# Mutating an antibody against a DUF5348 domain-containing protein

The target was a DUF5348 domain-containing protein from Paenibacillus.

Target sequence: MKSQIQVELEKLLPQIKRVTNMIKDAEEDWPAHFDRTNPDDLYLRIMFYQIQGKLDDVRRAIRSMVAPVLKEGVLFKRQNGRYELQDGTYFTSGESIEYLLEEPGEDSRWVSSRIEHNGEDYYLFGRMELPLQGLRVRIKDIPLWD

Starting Fv, with heavy (HC) and light (LC) chains each numbered sequentially: VH: QVQLQESGPGLVKPSETLSLTCTVSGFLISKSYWHWVRQAPGKGLEWLGVIDDKGRTAYNTPFTSRLTISVDTSKNQFSLKLSSVTAADTAVYYCARSRTDYFSHWGQGTLVTVSS VL: EIVLTQSPDFQSVTPKEKVTITCRASQSVGLALHWYQQKPDQSPKLLIKHADLLNSGIPSRFSGSGSGTDFTLTINSLEAEDAATYYCQQADRNGITFGQGTKLEIK

This is the structural model for those sequences.
């Protein structure tokens, strides 16, 4: 069942990419495609933009889920305030990361997240209370443009 | 409207470095991918590599040891350097823009001849 | 690396006829196949994106079809200005490749 679900999700990627590109193309030259004096056209423009954003989120989630693990390790904080892996890989604000969440009495699980900075320290988006020092993490192999 | 224009020397000696610049006008160099593509006389199109507005690059495999693509956002330009050229590098060189995986805008092309 | 093979390499055609050009990919590219027209001494021009989406400003006599490995560009009623070389193109995680080109000439 889980493998069948992954296959069906991957089949959506080409169609999602196609539709999101259509919307982005129309937005780039929107006066040629939407009549600014027509409230229904402006409504469609706004709705297309919102839907395209949600579809991009779905596409990125599917790609992240199926991407192979590029590297895995334990974070440690350097003197310069950045967190690194043993091989010198470091993270900056906005970078995607997956971490192993271990809580007493619960099954351990990999969680997809990103690293942010609040002006004082780096943290996991949505989980500022989780210490990064000693956290087991992994990086997925996601291409630059795909 | 977006325009791309290649510039640089039209003649390069063998073993030297081919250097070209693409000037982008009508659009800032942000949120797009900027490519170099070449075409040898009478031949097809060959993708060389790409750079984004943050300076991240990807190069076509045969060129990984000789090719450097760079971006200068303050000048709204990106550049190509191809080292150790031979006659096989004689081609029309195009710069091109993509937002994703197809080329929406192309420069006019510039012929670079590698000859003694 | 994904290899794109076009057929035919060249074709001499009569105006008003239907022209079909094919592109075969060595591996599936889904819908991510794009078509360009290049006239002598000009830059390539985007015709079709994502297999079948006509680019803005391109005449409706041009159409595309296919998915996976087999794709077709069709010119339903050839015009004299359609004499050009046509290329298919794909992009994947390893890079971008083009077909070898199909040259159309007017009889």
């Amino acid at each position: 069942m889980k493998s069948q679900i992954q296959v069906e999700l991957e089949k959506l990627l080409p169609q999602i990419k196609r539709v999101t590109n259509m919307i982005k193309d129309a937005e780039e030259d929107w006066p040629a495609h939407f009549d600014r004096t027509n409230p229904d056209d402006l409504y469609l423009r706004i709705m297309f933009y919102q839907i395209q954003g949600k579809l991009d989120d779905v596409r990125r989630a599917i790609r992240s889920m199926v991407a192979p693990v590029l590297k895995e390790g334990v974070l440690f904080k350097r003197q310069n305030g950045r967190y690194e892996l043993q091989d010198g890989t470091y993270f900056t604000s906005g970078e995607s990361i997956e971490y192993l969440l271990e809580e007493p009495g619960e099954d351990s699980r990999w969680v997809s997240s990103r690293i942010e900075h609040n002006g004082e320290d780096y943290y996991l988006f949505g989980r500022m209370e989780l210490p990064l020092q000693g956290l087991r993490v992994r990086i997925k192999d996601i291409p630059l443009w795909d | 409207q977006v325009q791309l224009q290649e510039s640089g020397p039209g003649l390069v000696k063998p073993s030297e470095t081919l250097s070209l610049t693409c000037t982008v006008s009508g659009f800032l160099i942000s949120k797009s991918y900027w490519h170099w593509v070449r075409q040898a006389p009478g031949k097809g199109l060959e993708w060389l590599g790409v750079i984004d507005d943050k300076g991240r690059t990807a190069y076509n495999t045969p060129f990984t040891s000789r090719l450097t693509i760079s971006v200068d956002t303050s000048k709204n330009q990106f550049s190509l350097k191809l080292s150790s050229v031979t006659a096989a590098d004689t081609a029309v060189y195009y710069c091109a823009r993509s937002r994703t995986d197809y080329f929406s805008h192309w420069g006019q092309g510039t012929l670079v001849t590698v000859s003694s | 690396e994904i290899v794109l093979t076009q057929s035919p390499d060249f074709q001499s055609v009569t105006p008003k006829e239907k022209v079909t050009i094919t592109c075969r990919a060595s591996q599936s590219v889904g819908l991510a196949l794009h078509w360009y027209q290049q006239k002598p001494d000009q830059s390539p021009k985007l015709l079709i994106k994502h297999a079948d989406l006509l680019n803005s400003g391109i005449p409706s006599r041009f159409s595309g079809s296919g998915s996976g490995t087999d794709f077709t560009l069709t010119i339903n009623s050839l015009e004299a200005e359609d004499a050009a070389t046509y290329y298919c193109q794909q992009a994947d995680r390893n890079g971008i490749t083009f077909g070898q080109g199909t040259k159309l000439e007017i009889k």

All structures and binding outcomes here were predicted by computation, and none were measured.

## Trial 1

LC Leu53 in CDR-L2, which rested against target Arg18 and Met22, was mutated to Glu. Due to this mutation, the predicted interaction was undermined, and the starting design remained the current lead. No reliable pose emerged. Despite the nearby arginine, a charge may have been unwelcome beside the nonpolar methionine.

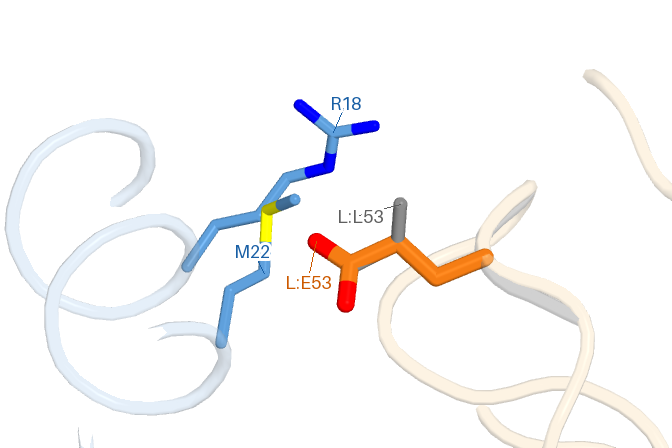
LC Leu53 to Glu on the earlier pose, with the old side chain gray, the new one orange, and target Arg18 and Met22 blue. Each close-up shows one of several predicted models, with close polar atoms joined by dashes; the description keeps to bonds found in a majority of the models.

## Trial 2

HC Arg97 to Lys and Arg99 to His (CDR-H3) were combined with LC Leu53 to Arg and Arg93 to Trp (CDR-L3). Both HC arginines had paired with target Glu28, and Arg99 also with Asp25. LC Arg93 had engaged target Asp141 and Pro143.

As a result of these mutations, predicted affinity fell. The complex could not be modelled confidently. Disrupted salt bridges were a plausible cause, but no single mutation could be blamed.

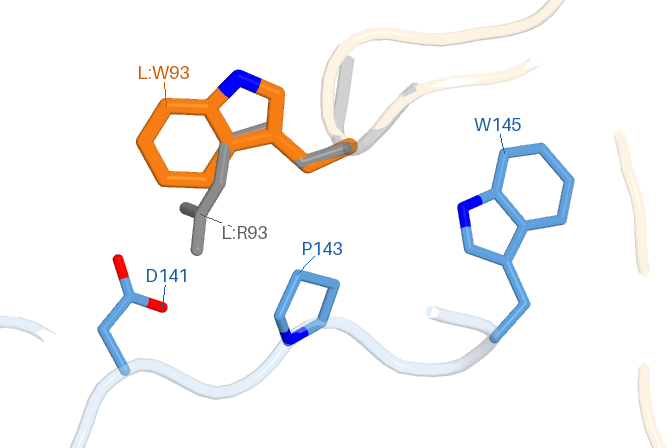
LC Arg93 to Trp on the earlier pose, with target Asp141, Pro143 and Trp145.

## Trial 3

LC Asp92 in CDR-L3, whose backbone hydrogen-bonded to target Trp145, became Pro. The prediction classified this mutant as affinity-reducing. Its placement was uncertain, but proline restricts the backbone and lacks an amide hydrogen, so it may have distorted the loop.

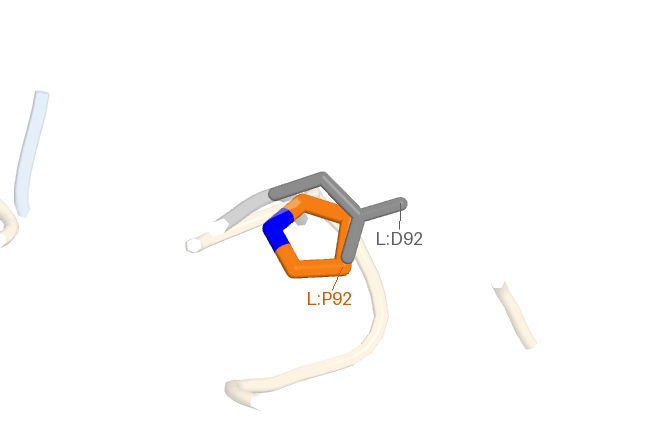
The site of LC Asp92 to Pro.

## Trial 4

LC Leu31 to Val shortened a CDR-L1 side chain that lay against target Gln15. With valine, the binder appeared in the model to bind less tightly. There was no dependable pose to inspect, though valine may have been too short to reach the helix.

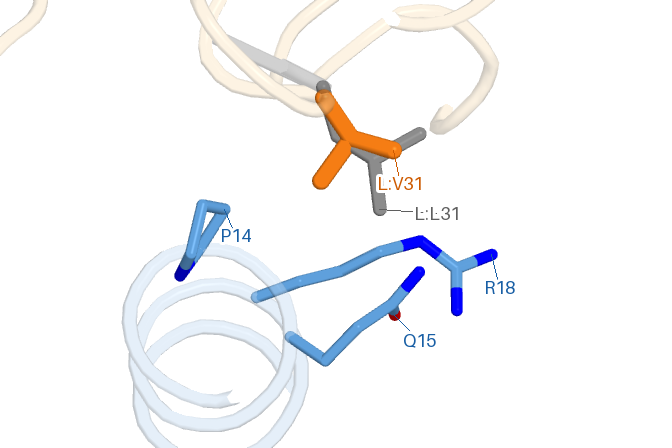
LC Leu31 to Val, with target Pro14, Gln15 and Arg18.

## Trial 5

HC His35 in CDR-H1, which had no consistent target contact, became Met. According to the model, this likely had no effect on binding. Methionine made no lasting contact either, which probably explained the result, and it was not kept.

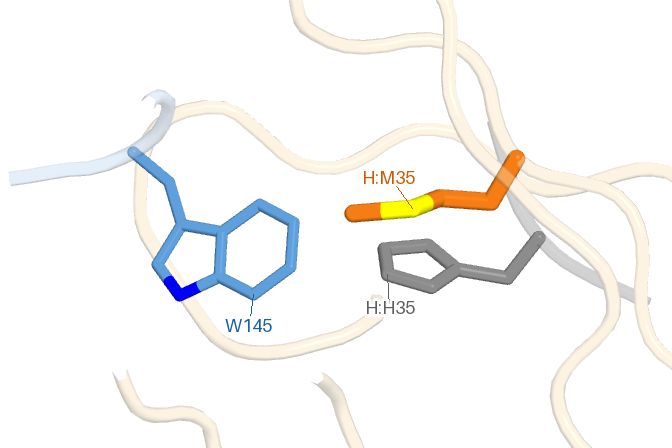
HC His35 to Met, with target Trp145.

## Trial 6

LC Asp92 to Glu lengthened the residue whose backbone bonded to target Trp145. With this mutation, computed binding came out stronger than for the current lead, and it was carried forward.

Glu92 formed salt bridges with target Lys17 and Arg63, plus a backbone hydrogen bond to Arg63. LC Ala91 picked up target Trp145, while LC Arg93 released Asp141 and Pro143. The extra methylene probably brought the acid within reach of the positive charges.

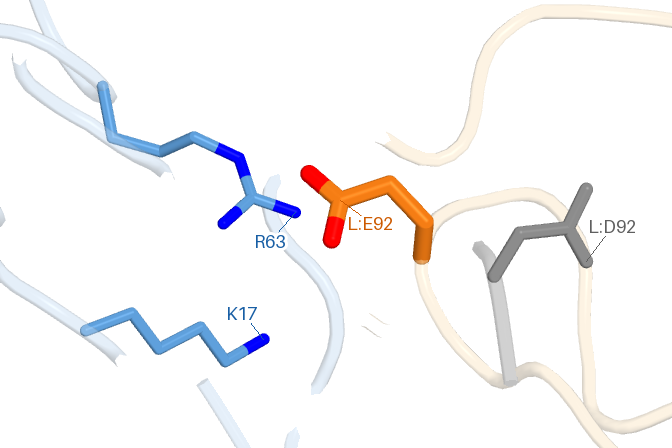
LC Asp92 to Glu, with target Lys17 and Arg63.

## Trial 7

HC Asp52 in CDR-H2, which only grazed target Leu144, became Asn. Due to this mutation, the modelled interaction was reinforced, and the variant became the current lead.

Asn52 stayed just as peripheral, but HC Arg56 now lay against target Tyr90, hydrogen-bonded to its backbone and formed a salt bridge with Glu95. Removing a nearby negative charge may have freed the arginine to face the target.

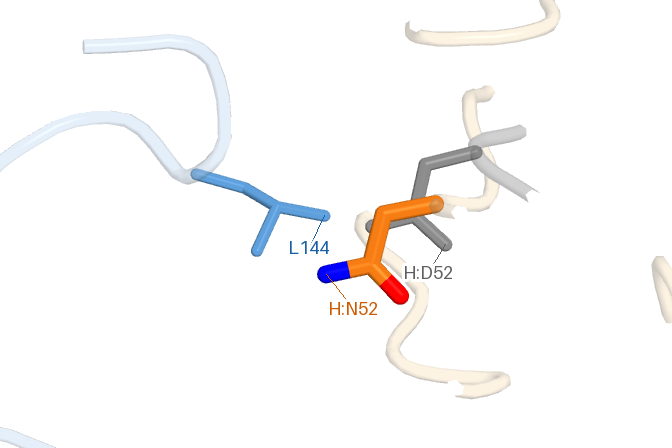
HC Asp52 to Asn, with target Leu144.

## Trial 8

HC Asp101 in CDR-H3, a salt-bridge partner of target Lys17, became Leu. As a result, much of the predicted affinity was lost, and the mutation was discarded. No trustworthy pose was found. Leucine cannot balance the lysine's charge, which suggested that this pairing was an anchor.

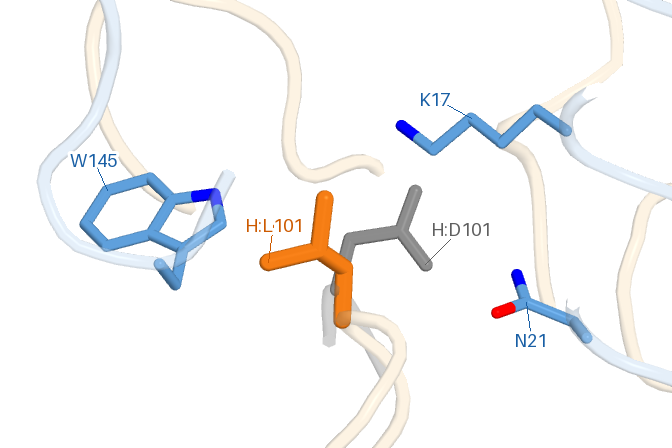
HC Asp101 to Leu on the earlier pose, with target Lys17, Asn21 and Trp145.

## Trial 9

LC Gly95 in CDR-L3, which lightly brushed target Trp145, became Tyr. The model placed this mutant in the affinity-reducing class, so glycine stayed.

The ring added no substantial contact. LC Asn94 gained packing against target Pro143, but HC Arg56 lost its hold on target Tyr90 and Glu95. The added bulk may have shifted how the antibody sat.

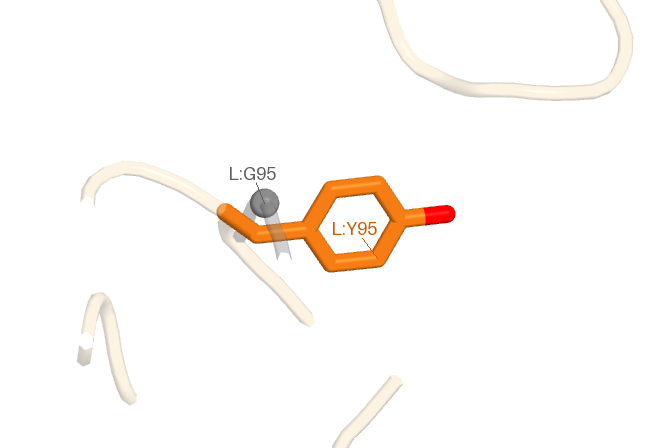
LC Gly95 to Tyr, with the old binder laid onto the new pose.

## Trial 10

HC Ser104 in CDR-H3, which had no persistent target contact, became Arg. With arginine, the binder was predicted to hold the target more tightly, and it became the current lead.

Arg104 formed salt bridges with target Asp25 and Glu28, so its long, positive side chain probably suited this acidic patch. HC Arg99 traded its bridge to Asp25 for a hydrogen bond to the target's Lys24 backbone, and HC Lys54 bonded to the backbone of target Ser93.

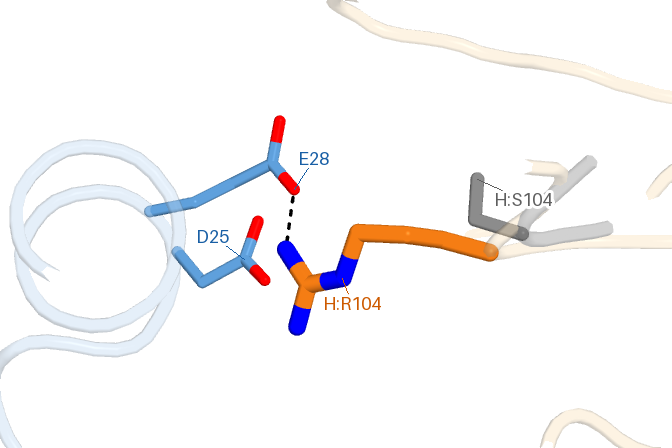
HC Ser104 to Arg, with target Asp25 and Glu28.

## Trial 11

HC Tyr33 to Leu (CDR-H1), HC Arg99 to Asn and Thr100 to Ser (CDR-H3), and LC Gly30 to Asn (CDR-L1) came together. On the target, Tyr33 had touched Leu144 and Trp145, Arg99 had held Lys24, Thr100 had bonded to Asn21, and Gly30 had skimmed Pro14. From what the model said, the combination likely enhanced binding, and all four were kept.

Leu33 preserved the packing, Asn99 hydrogen-bonded to target Glu28, and Asn30 settled against Pro14. Ser100 retained Asn21 and added a bond to the backbone of target Trp145. HC Asp101 also gained contact with that tryptophan, while LC Glu92 lost its bridge to target Lys17. Smaller HC side chains may have let the target's tail fit closer, but no mutation was tested alone.

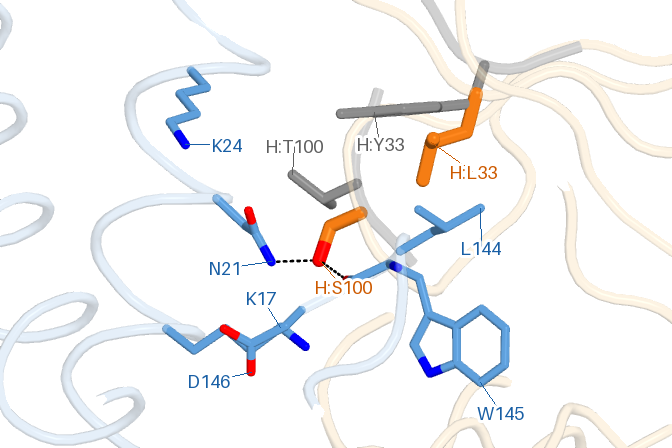
HC Thr100 to Ser and Tyr33 to Leu, with target residues including Asn21, Leu144 and Trp145.

## Trial 12

LC Leu53, still against target Arg18 and Met22, became Asn. Predicted binding came out about equal to that of the current lead, which was retained. Asn53 kept only the Met22 contact. Compared with the earlier glutamate, this suggested that the site tolerated neutral polarity better than charge, although the surrounding design had changed.

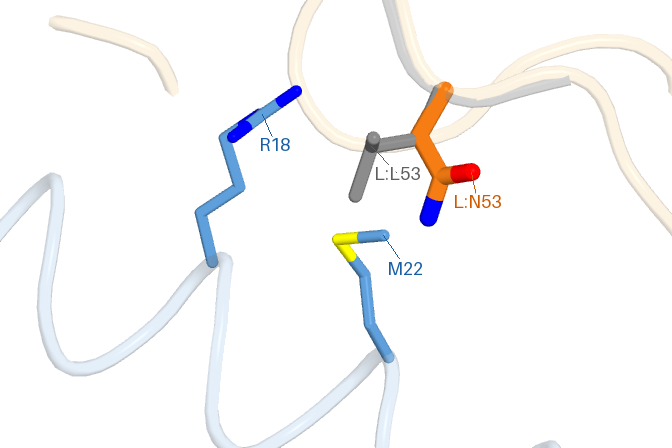
LC Leu53 to Asn, with target Arg18 and Met22.

## Trial 13

HC Tyr102 in CDR-H3, which covered target Asn21 and Asp25 and hydrogen-bonded to the latter, became Ser. Due to this mutation, the computed interaction was weakened, so tyrosine stayed.

Ser102 made no stable contact. HC Ser100 and LC His50 lost their hydrogen bonds to target Asn21, although LC Lys49 gained one and Ser100 switched to target Lys17. Serine was probably too small to replace the ring and deliver a hydroxyl to the helix.

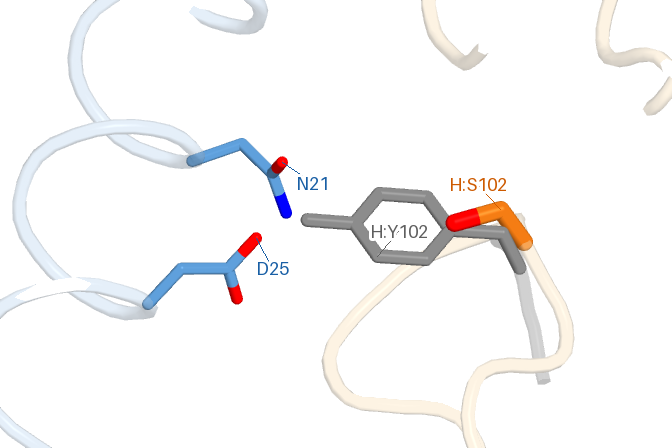
HC Tyr102 to Ser, with target Asn21 and Asp25.

## Trial 14

HC Asn99, hydrogen-bonded to target Glu28, became Gln. As a result, predicted affinity was neither gained nor lost, and asparagine stayed. Gln99 only brushed target Lys24, Asp25 and Glu28, suggesting that the hydrogen bond had contributed little.

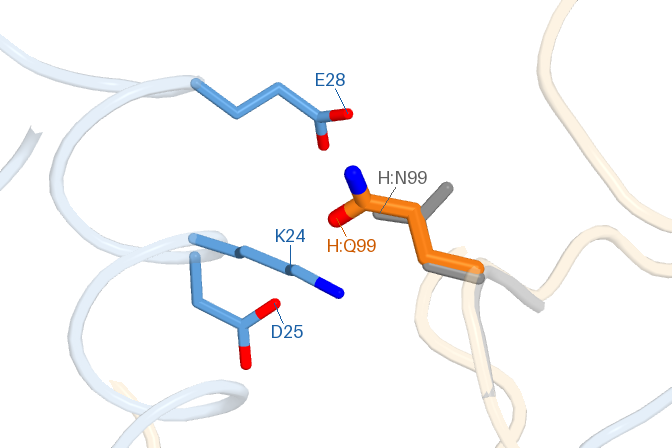
HC Asn99 to Gln, with target Lys24, Asp25 and Glu28.

## The final design and what the target favored

The best design came from trial 11, with a confidently modelled interface and far better predicted binding than the start. It carried HC Tyr33 to Leu, Asp52 to Asn, Arg99 to Asn, Thr100 to Ser and Ser104 to Arg, plus LC Gly30 to Asn and Asp92 to Glu.

Final sequence: VH: QVQLQESGPGLVKPSETLSLTCTVSGFLISKSLWHWVRQAPGKGLEWLGVINDKGRTAYNTPFTSRLTISVDTSKNQFSLKLSSVTAADTAVYYCARSNSDYFRHWGQGTLVTVSS VL: EIVLTQSPDFQSVTPKEKVTITCRASQSVNLALHWYQQKPDQSPKLLIKHADLLNSGIPSRFSGSGSGTDFTLTINSLEAEDAATYYCQQAERNGITFGQGTKLEIK

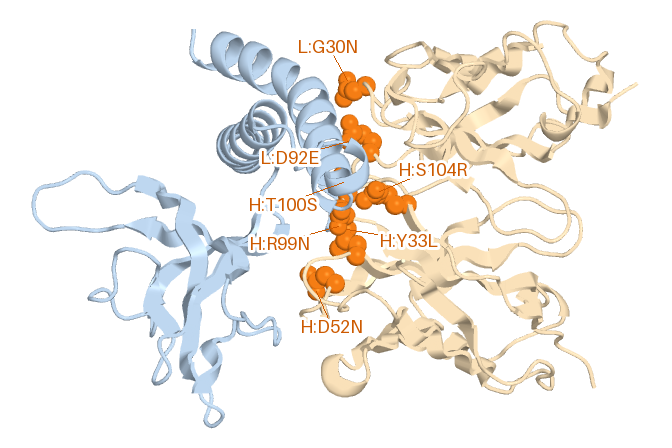
The final complex, with the target pale blue, the binder pale orange and mutated side chains as orange spheres.

The predictions favored matching charges along the target's helix: acids at HC 101 and LC 52 for Lys17 and Arg18, and bases at HC 97, HC 104 and LC 49 for the Asp25 and Glu28 patch. Between them, HC Tyr102 supplied an aromatic ring, while HC Ser100 and LC His50 hydrogen-bonded to target Asn21.

The target's Leu144 and Trp145 were met by nonpolar side chains at HC 33, 47 and 50 and LC 96. Neutral Asn was preferred at HC 52, with HC Arg56 reaching target Tyr90 and Glu95. Glu was favored at LC 92, although its salt bridges did not persist.

The predictions argued against replacing HC Asp101 with a hydrophobic residue, shrinking HC Tyr102 or LC Leu31, and placing a charge at LC 53, proline at LC 92 or a bulky ring at LC 95.